# Fitting a nanobody to ribonuclease VapC

A tyrosine stands out on this face of ribonuclease VapC from an Omnitrophica bacterium. It sits in a helix, with isoleucines and glutamates nearby and hydrophobic loops and a lysine farther along the site. All structures and outcomes here come from computation, with no experiment behind them.

The target sequence: MIVLDTHVLIWLALIPGNLSKTASARISEESLAISAIAFLEIGHLLRKGRLKISATLTEFVNSLIETYEIEVIPLTPEIVEISIALLPEVNADPADRIIAASAIYLNAPLVTKDKNLRKAKIVSTVW

The starting nanobody (VHH): DVQLVESGGGLVQPGGSLRLSCAASESISSSDTMAWYRQGPGEQRELVAVITGGGRAFYADSVKGRFTISRDNAKNMVYLLMSNLRPEDTAVYYCNRGGRDPWGQGTQVTVSS

Predicted starting complex, target first:
Amino acid sequence: MIVLDTHVLIWLALIPGNLSKTASARISEESLAISAIAFLEIGHLLRKGRLKISATLTEFVNSLIETYEIEVIPLTPEIVEISIALLPEVNADPADRIIAASAIYLNAPLVTKDKNLRKAKIVSTVW
Amino acid sequence: DVQLVESGGGLVQPGGSLRLSCAASESISSSDTMAWYRQGPGEQRELVAVITGGGRAFYADSVKGRFTISRDNAKNMVYLLMSNLRPEDTAVYYCNRGGRDPWGQGTQVTVSS
């Protein structure tokens, strides 16, 4: 099992050429998970016009989950506790902290391009 | 605020063991997330282990299977049992309530042959 960050999910759907060779290979070989917080992030990108698609948020997300058999990880109190313990210098964005905490909770690698997360020792990363 | 005092550090050979202790100046709520952090020479402070209010423990990949975090709320204590220590485990170790101020002075662990 591997956890995708929000941008990796978007690239998988829309611009697979943005994925590294390593990330693309692992995505094809492993079961996939995403944090439910990724839906909030996609919604914000749509609202701000930074992501443009012809479908609704619901249609886009449900299609990806179904197509790739993605496990959706809920925002649980235990995941929040882990996210609070992450130091701000390593992961200042609340959504990124939740995503990293979800990967820690699952004992699973996180597929991310983010340099700060890739330098952090608390979570295994793939890029 | 709660004062936290770390102890139990020292000089140890590779493969050795240490037990770190963290004493709180007042009661730690059973709902508080407690954690151990470490800072090596010239490095940023990093999370090592977390124990949630529910009592579940989570670990950095580099210490899994070697370190154990535990808590004794009746004694206002948090522990870090470290085994099979490696030179890269050399750091000042800090106990904290989920990364919040204030921080203690920490306890030095040095792993050297």
């Amino acid at each position: 099992m591997i956890v995708l960050d929000t941008h990796v999910l978007i690239w998988l759907a829309l611009i697979p050429g943005n994925l590294s060779k390593t990330a693309s290979a692992r995505i094809s070989e492993e079961s996939l998970a995403i944090s439910a917080i990724a839906f909030l992030e996609i919604g914000h990108l749509l609202r701000k016009g930074r992501l443009k698609i012809s479908a609704t948020l619901t249609e886009f997300v449900n299609s990806l989950i179904e197509t790739y058999e993605i496990e959706v990880i809920p925002l649980t109190p235990e995941i929040v506790e882990i996210s609070i313990a992450l130091l701000p210098e390593v992961n200042a964005d609340p959504a990124d902290r939740i995503i990293a905490a979800s990967a820690i909770y699952l004992n699973a690698p996180l597929v991310t391009k983010d340099k700060n997360l890739r330098k952090a020792k608390i979570v295994s990363t793939v890029w | 605020d709660v004062q936290l005092v770390e102890s139990g550090g020292g000089l140890v050979q590779p493969g050795g063991s240490l037990r770190l202790s963290c004493a709180a100046s007042e009661s730690i709520s059973s709902s508080d997330t407690m954690a151990w952090y470490r800072q090596g020479p010239g490095e940023q402070r990093e999370l090592v282990a977390v124990i949630t209010g529910g009592g579940r423990a989570f670990y950095a990949d580099s210490v899994k299977g070697r370190f154990t975090i535990s808590r004794d709320n009746a004694k206002n204590m948090v522990y870090l049992l470290m085994s099979n220590l490696r030179p890269e485990d050399t750091a000042v170790y800090y106990c904290n309530r989920g990364g919040r101020d204030p921080w203690g002075q920490g306890t030095q662990v040095t792993v050297s042959s």

Numbering runs sequentially along each chain and follows no antibody scheme. Mutations are always in the nanobody, and each design is built from the best design so far and compared with it.

At the outset, the nanobody's CDR1 and CDR2 loops meet the target's helices, and its framework covers the neighbouring loops. Framework Tyr37 hydrogen-bonds to the backbone of target Ala85, and framework Glu43 and Glu46 form salt bridges with target Lys121.

## CDR2 and the target's helices

In CDR2, Gly53 has no steady partner, while Phe58 rests against target Ile82, Ile104 and Tyr105. Does G53R+F58L weaken predicted binding? Yes, greatly, and the model cannot place the design with confidence. Leucine may cover that hydrophobic patch less well than a flat ring, or arginine may crowd the loop.

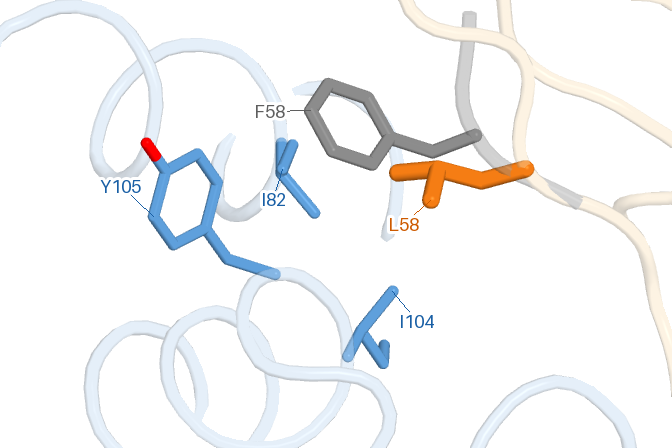
F58L beside target Ile82, Ile104 and Tyr105, with the old side chain gray, the new one orange and target residues blue, as in all the close-ups. Only one of the repeated predictions is pictured each time, with dashes for its possible hydrogen bonds; the discussion ignores those that don't recur across predictions.

Next to Gly53, the nanobody's Thr52 only grazes target Glu78. Is T52Y+G53F predicted to bind worse than the best design so far? Yes, far worse, with no reliable binding position. Two large rings may be more than this stretch of CDR2 can hold.

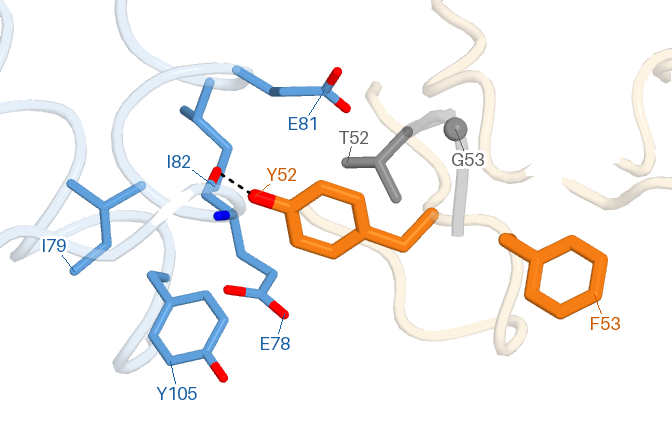
T52Y+G53F with target Glu78, Ile79, Glu81, Ile82 and Tyr105.

Arg56, also in CDR2, lies against target Glu78 and Tyr105, with a salt bridge to the first and a hydrogen bond to the second. Is computed binding diminished by R56N+F58V, which also replaces the ring on the hydrophobic patch? Yes, plainly, and the placement is uncertain. Both new side chains are shorter, so lost reach, charge and covering surface could all contribute.

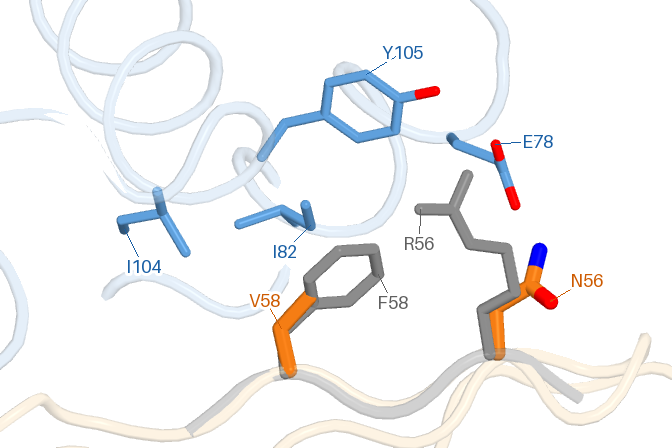
R56N+F58V laid onto the earlier design's pose, with target Glu78, Ile82, Ile104 and Tyr105.

Tyr59 in CDR2 just brushes target Ile122, as Gly99 in CDR3 does target Leu87. Is Y59W+G99E a predicted upgrade? No, it is a sideways move, and the starting design stays. Trp59 remains marginal, and Glu99 settles against target Pro88. Both positions probably lie at the rim, where an extra contact is worth little.

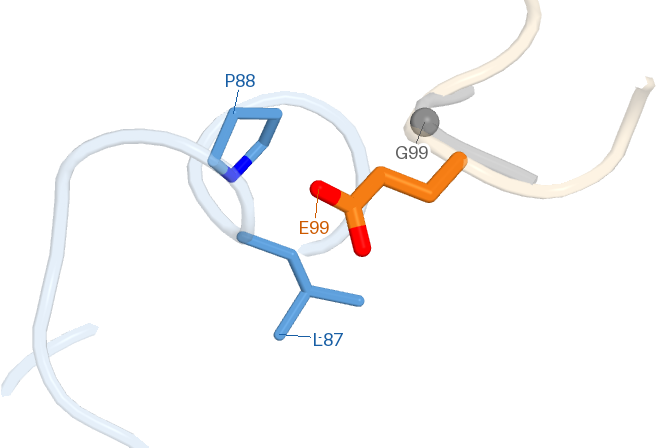
G99E with target Leu87 and Pro88.

What of R56K+F58H, which alters both the salt bridge to target Glu78 and the ring by target Tyr105: is the modelled binding weaker? Not weaker, just equivalent, so nothing is carried forward. Lys56 only skims target Glu78 and Tyr105, while His58 keeps Ile82 and Tyr105 but gives up Ile104. The salt bridge seems dispensable, at least while a positive charge and a flat ring remain.

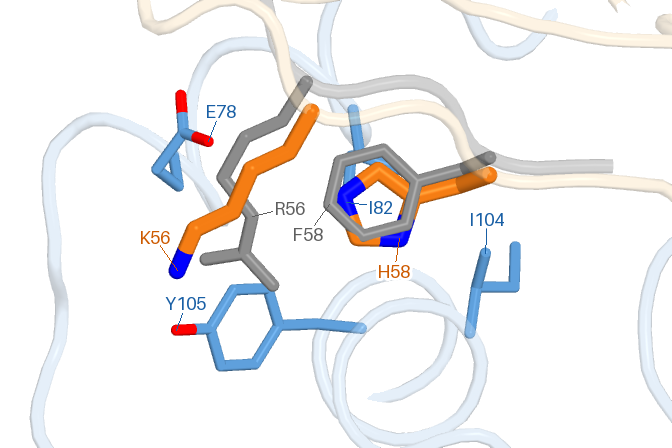
R56K+F58H with target Glu78, Ile82, Ile104 and Tyr105.

## Around the target's Glu81, Ile84 and Ala85

Ser31 in CDR1 has no regular contact, and Val50 in CDR2 lightly meets target Ala85. Is S31N+V50S expected to bind worse? Yes, much worse, and no dependable complex emerges. Such faint contacts do not explain the drop, though a polar serine could disturb the hydrophobic surface facing target Ala85.

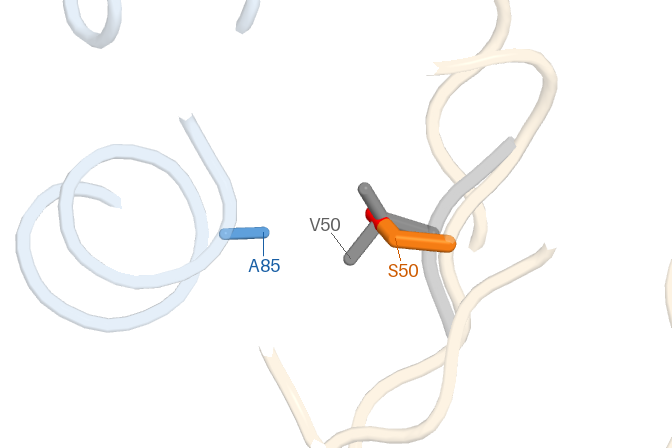
V50S laid onto the earlier design's pose, with target Ala85.

Gly98 in CDR3 grazes target Ile84 and Ala85. Does R56L+G98L, which also removes the arginine paired with target Glu78, diminish predicted binding? Yes, sharply, leaving the docking uncertain. Leucine at 56 offers the glutamate no charge, and a branched side chain at 98 may fit awkwardly against the helix.

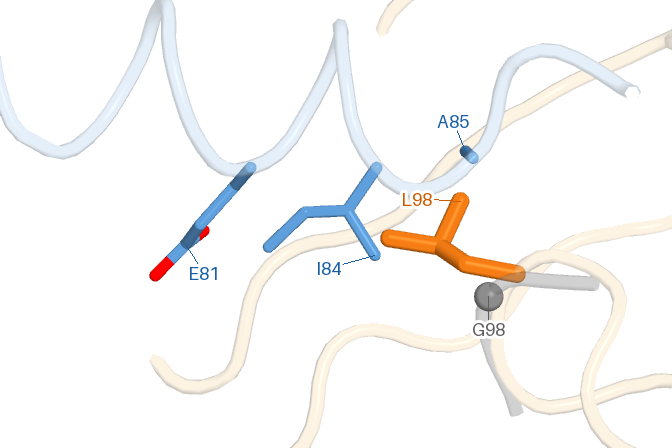
G98L laid onto the earlier design's pose, with target Glu81, Ile84 and Ala85.

Is F58L+G98L a computed upgrade, with leucines replacing the ring on the hydrophobic patch and the glycine near target Ile84? No, it is a steep downgrade, again without a trustworthy placement. Each mutation has appeared in another losing pair, so either could be responsible. Hydrophobicity alone does not seem to be enough.

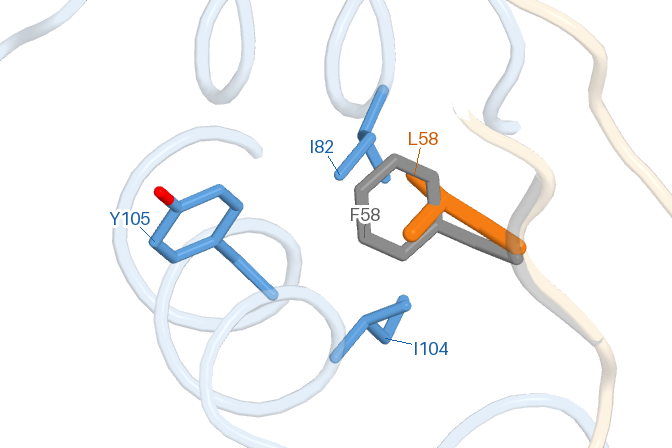
F58L laid onto the earlier design's pose, with target Ile82, Ile104 and Tyr105.

Thr33 in CDR1 leans on target Glu81 and hydrogen-bonds to it, while Tyr59 hardly reaches target Ile122. Might T33V+Y59M make a weaker binder in the model? No, an equivalent one, and it is set aside. Val33 keeps the contact without the hydrogen bond, and Met59 stays peripheral. Valine has nearly the shape of threonine, which suggests that shape matters more here than the hydroxyl.

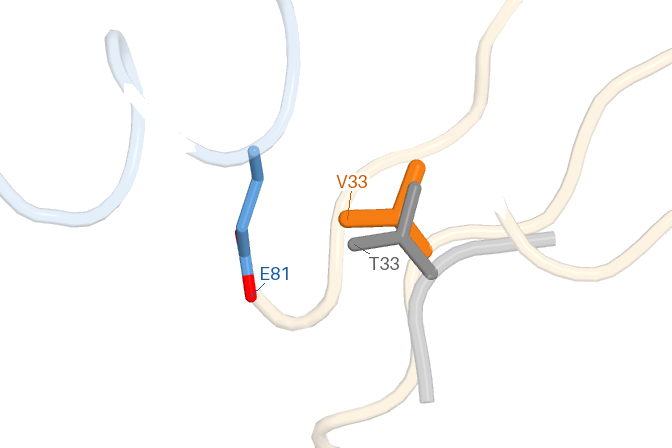
T33V with target Glu81.

Neither Ser31 nor Gly53 of the nanobody holds a lasting contact. Is S31D+G53E predicted to bind worse? Yes, clearly worse, and its position is in doubt. The added negative charges may be repelled by a surface that already carries target Glu78 and Glu81.

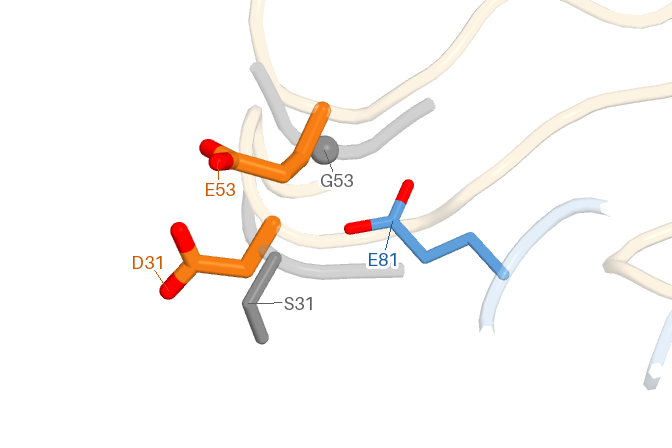
S31D+G53E with target Glu81.

## Across from the target's Glu78 and Tyr105

Is modelled binding diminished by T33H+F58V, which replaces the threonine bonded to target Glu81 and the ring against target Tyr105? Yes, heavily, with no settled arrangement of the chains. Histidine may be too bulky where threonine and valine fit, and valine at 58 is probably too short to cover the patch.

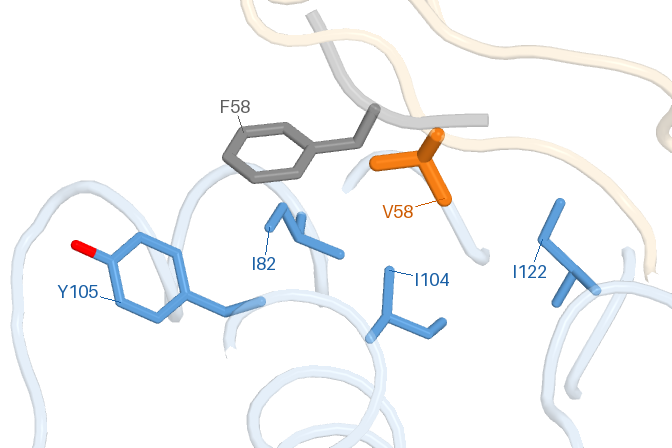
F58V with target Ile82, Ile104, Tyr105 and Ile122.

Asp101 in CDR3 has no steady partner, whereas Arg56 engages target Glu78 and Tyr105. Is R56G+D101E an expected upgrade? No, a large downgrade, and the model finds no convincing fit. Losing the whole side chain at 56 is the likelier cause, since the other mutation is mild and alters no stable contact.

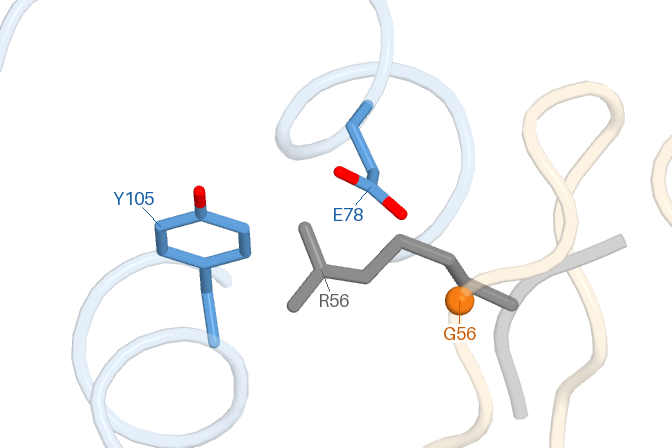
R56G with target Glu78 and Tyr105.

Would G53L+F58D, changing the uncontacted glycine and the ring against target Ile82, Ile104 and Tyr105, give weaker predicted binding? Yes, far weaker, with an unreliable placement. Aspartate would bring a charge onto a hydrophobic patch near target Glu78, and leucine may crowd position 53.

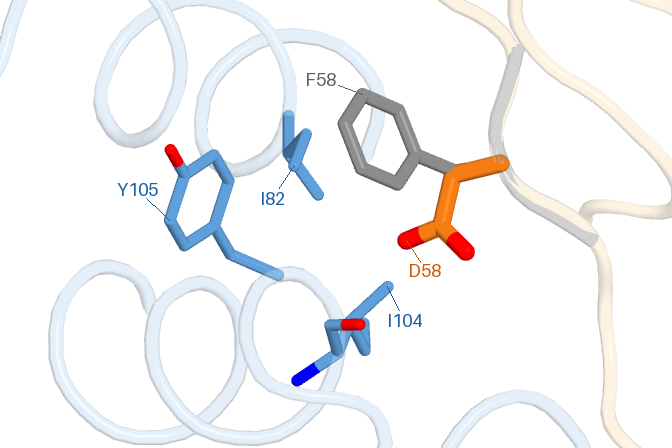
F58D laid onto the earlier design's pose, with target Ile82, Ile104 and Tyr105.

Gly55 makes no consistent contact, though its CDR2 neighbour Arg56 pairs with target Glu78. Does G55R+R56G, shifting the arginine by one place, bind worse in the prediction? Yes, far worse, and it cannot be docked with any certainty. The charge may need to point from position 56, or the loop may depend on the flexibility of Gly55.

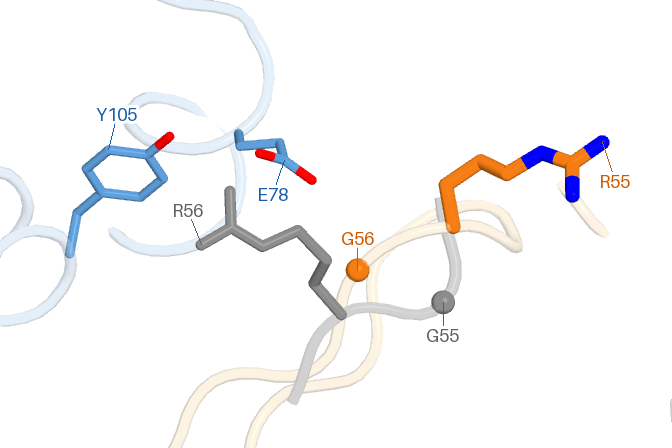
G55R+R56G with target Glu78 and Tyr105.

Phe58 covers the hydrophobic patch, and Tyr59 skims target Ile122. Is computed binding diminished by F58K+Y59L? Yes, distinctly, and the complex is uncertain. Position 59 has tolerated tryptophan and methionine, so suspicion falls on the flexible, charged lysine taking the place of a ring.

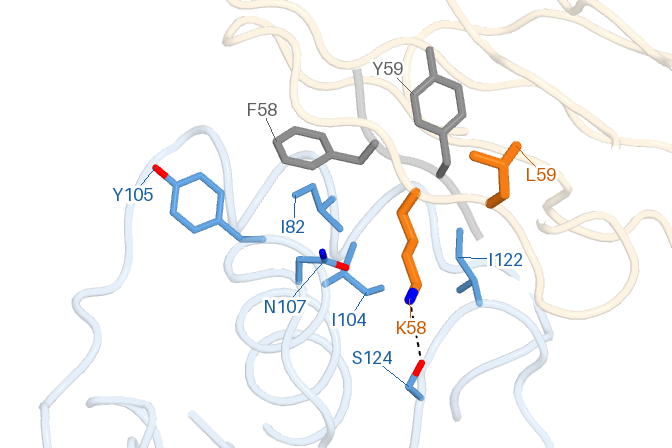
F58K+Y59L with target Ile82, Ile104, Tyr105, Asn107, Ile122 and Ser124.

Gly53 and Gly54 of CDR2 both lack stable contacts. Is G53S+G54S a predicted upgrade? Yes, and it becomes the best design so far. Ser53 hydrogen-bonds to target Glu81, both by its side chain and through a backbone bond, and Ser54 bonds to target Glu78, which the nanobody's Phe58 now also touches. Small hydroxyl donors appear to suit these carboxylates, whereas every design with a larger residue at 53 fares worse.

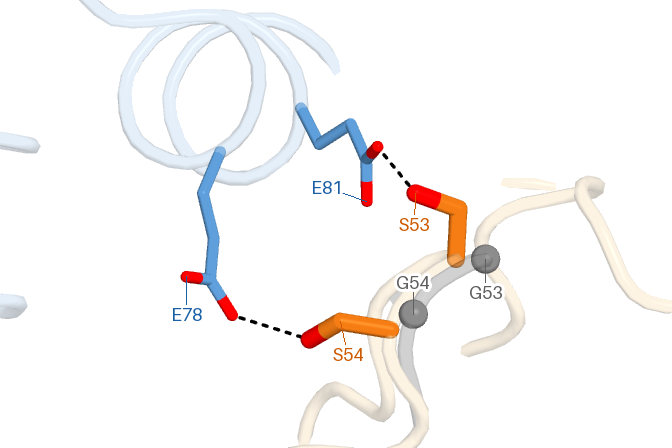
G53S+G54S with target Glu78 and Glu81.

## Where CDR1 and CDR3 join CDR2

With the serines in place, Thr33 still bonds to target Glu81, and Arg56 to target Glu78 and Tyr105. Does T33V+R56K weaken the modelled binding? Not weaker; stronger, in fact, and both mutations are kept. Val33 nestles against target Glu81 and Ile84, while Lys56 touches Glu78 without a salt bridge. The nanobody's Phe58 trades target Glu78 for Ile104, and its Glu46 loses close packing with target Lys121.

Each mutation has appeared earlier in a neutral pair. Perhaps the serines now satisfy the glutamates, freeing position 33 for hydrophobic contact, but neither mutation can be credited alone.

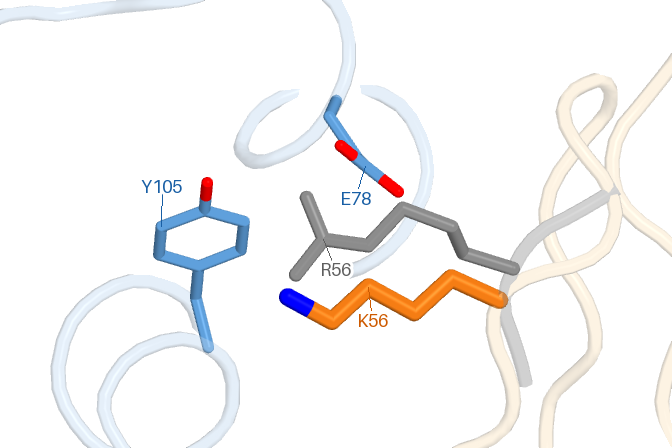
R56K with target Glu78 and Tyr105.

Tyr59 still only brushes target Ile122, and Gly98 target Ile84 and Ala85. Is Y59G+G98A expected to bind worse than the best design so far? No, about the same, so it is not adopted. Ala98 rests on target Ile84, Gly59 grazes target Ile104, and the nanobody's Asp61 exchanges its hydrogen bond to target Ser124 for simple contact. The side chain at 59 again appears to matter little.

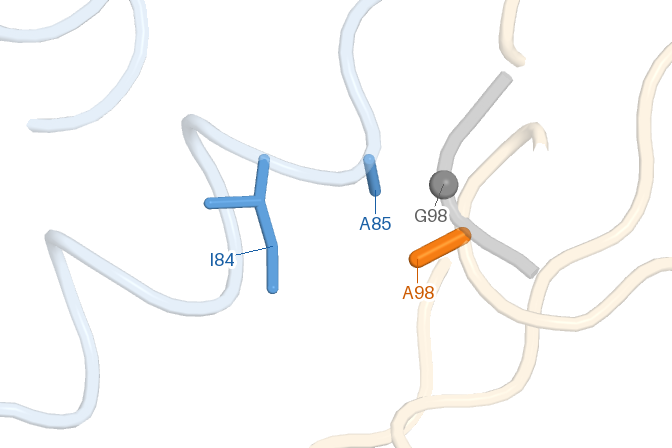
G98A with target Ile84 and Ala85.

Phe58 lies on target Ile82, Ile104 and Tyr105, and Gly98 is at the fringe of target Ile84 and Ala85. Is predicted binding diminished by F58Y+G98R? No, it is enhanced, and the pair is carried forward. Tyr58 holds the same patch while adding contact and a hydrogen bond with target Glu78, and Arg98 lies against target Ile84. The nanobody's Lys56 lets go of target Glu78, and its Asp61 loses the bond to target Ser124.

Tyrosine plausibly serves both the hydrophobic and acidic parts of the site, and arginine's flexible stem may fit where a branched leucine struggles. Their separate contributions are unknown.

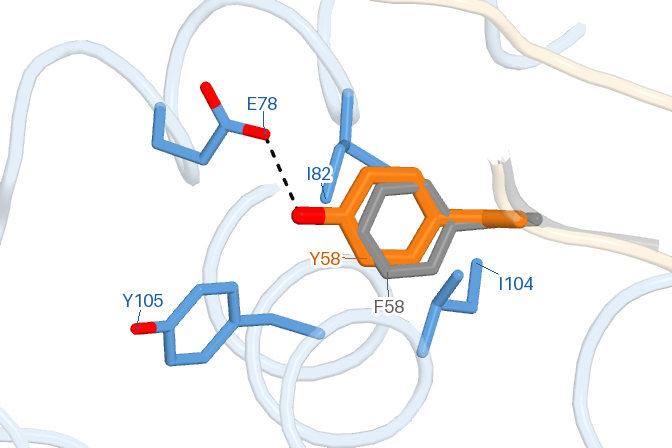
F58Y with target Glu78, Ile82, Ile104 and Tyr105.

## The whole interface

The best design overall carries T33V+G53S+G54S+R56K+F58Y+G98R. It is predicted to bind far better than the starting nanobody, and its interface is modelled with confidence.

Its sequence: DVQLVESGGGLVQPGGSLRLSCAASESISSSDVMAWYRQGPGEQRELVAVITSSGKAYYADSVKGRFTISRDNAKNMVYLLMSNLRPEDTAVYYCNRRGRDPWGQGTQVTVSS

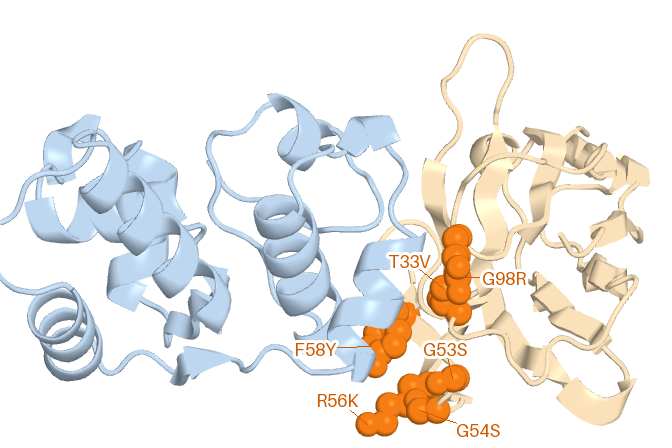
The final complex, with the target pale blue, the nanobody pale orange and the side chains that differ from the start as orange spheres.

## What this target wants

The predictions favor an aromatic ring at nanobody position 58, over target Ile82, Ile104 and Tyr105, with tyrosine also reaching Glu78. They favor small hydrogen-bond donors for target Glu78 and Glu81, supplied by Thr52, Ser53 and Ser54. Position 33 suits a compact valine, and position 56 does best with lysine or arginine, even without a salt bridge. Position 98 can reach target Ile84 with alanine or arginine, while 59 is permissive.

The framework carries the rest and is never varied, so its role is read from contacts alone. Tyr37 bonds to the backbone of target Ala85, and together with Leu47, Ala60 and Trp103 it covers target Ala85, Leu86, Leu87 and Ile122. The nanobody's Glu46 pairs with target Lys121, and its Lys64 bonds to target Asn107.

Because all mutations come in pairs, the warnings are inferences. The predictions disfavor bulk at 52 and 53, added acids near the target's glutamates, an uncharged residue at 56, and the loss of the ring at 58. They also counsel caution with histidine at 33, serine at 50 and leucine at 98.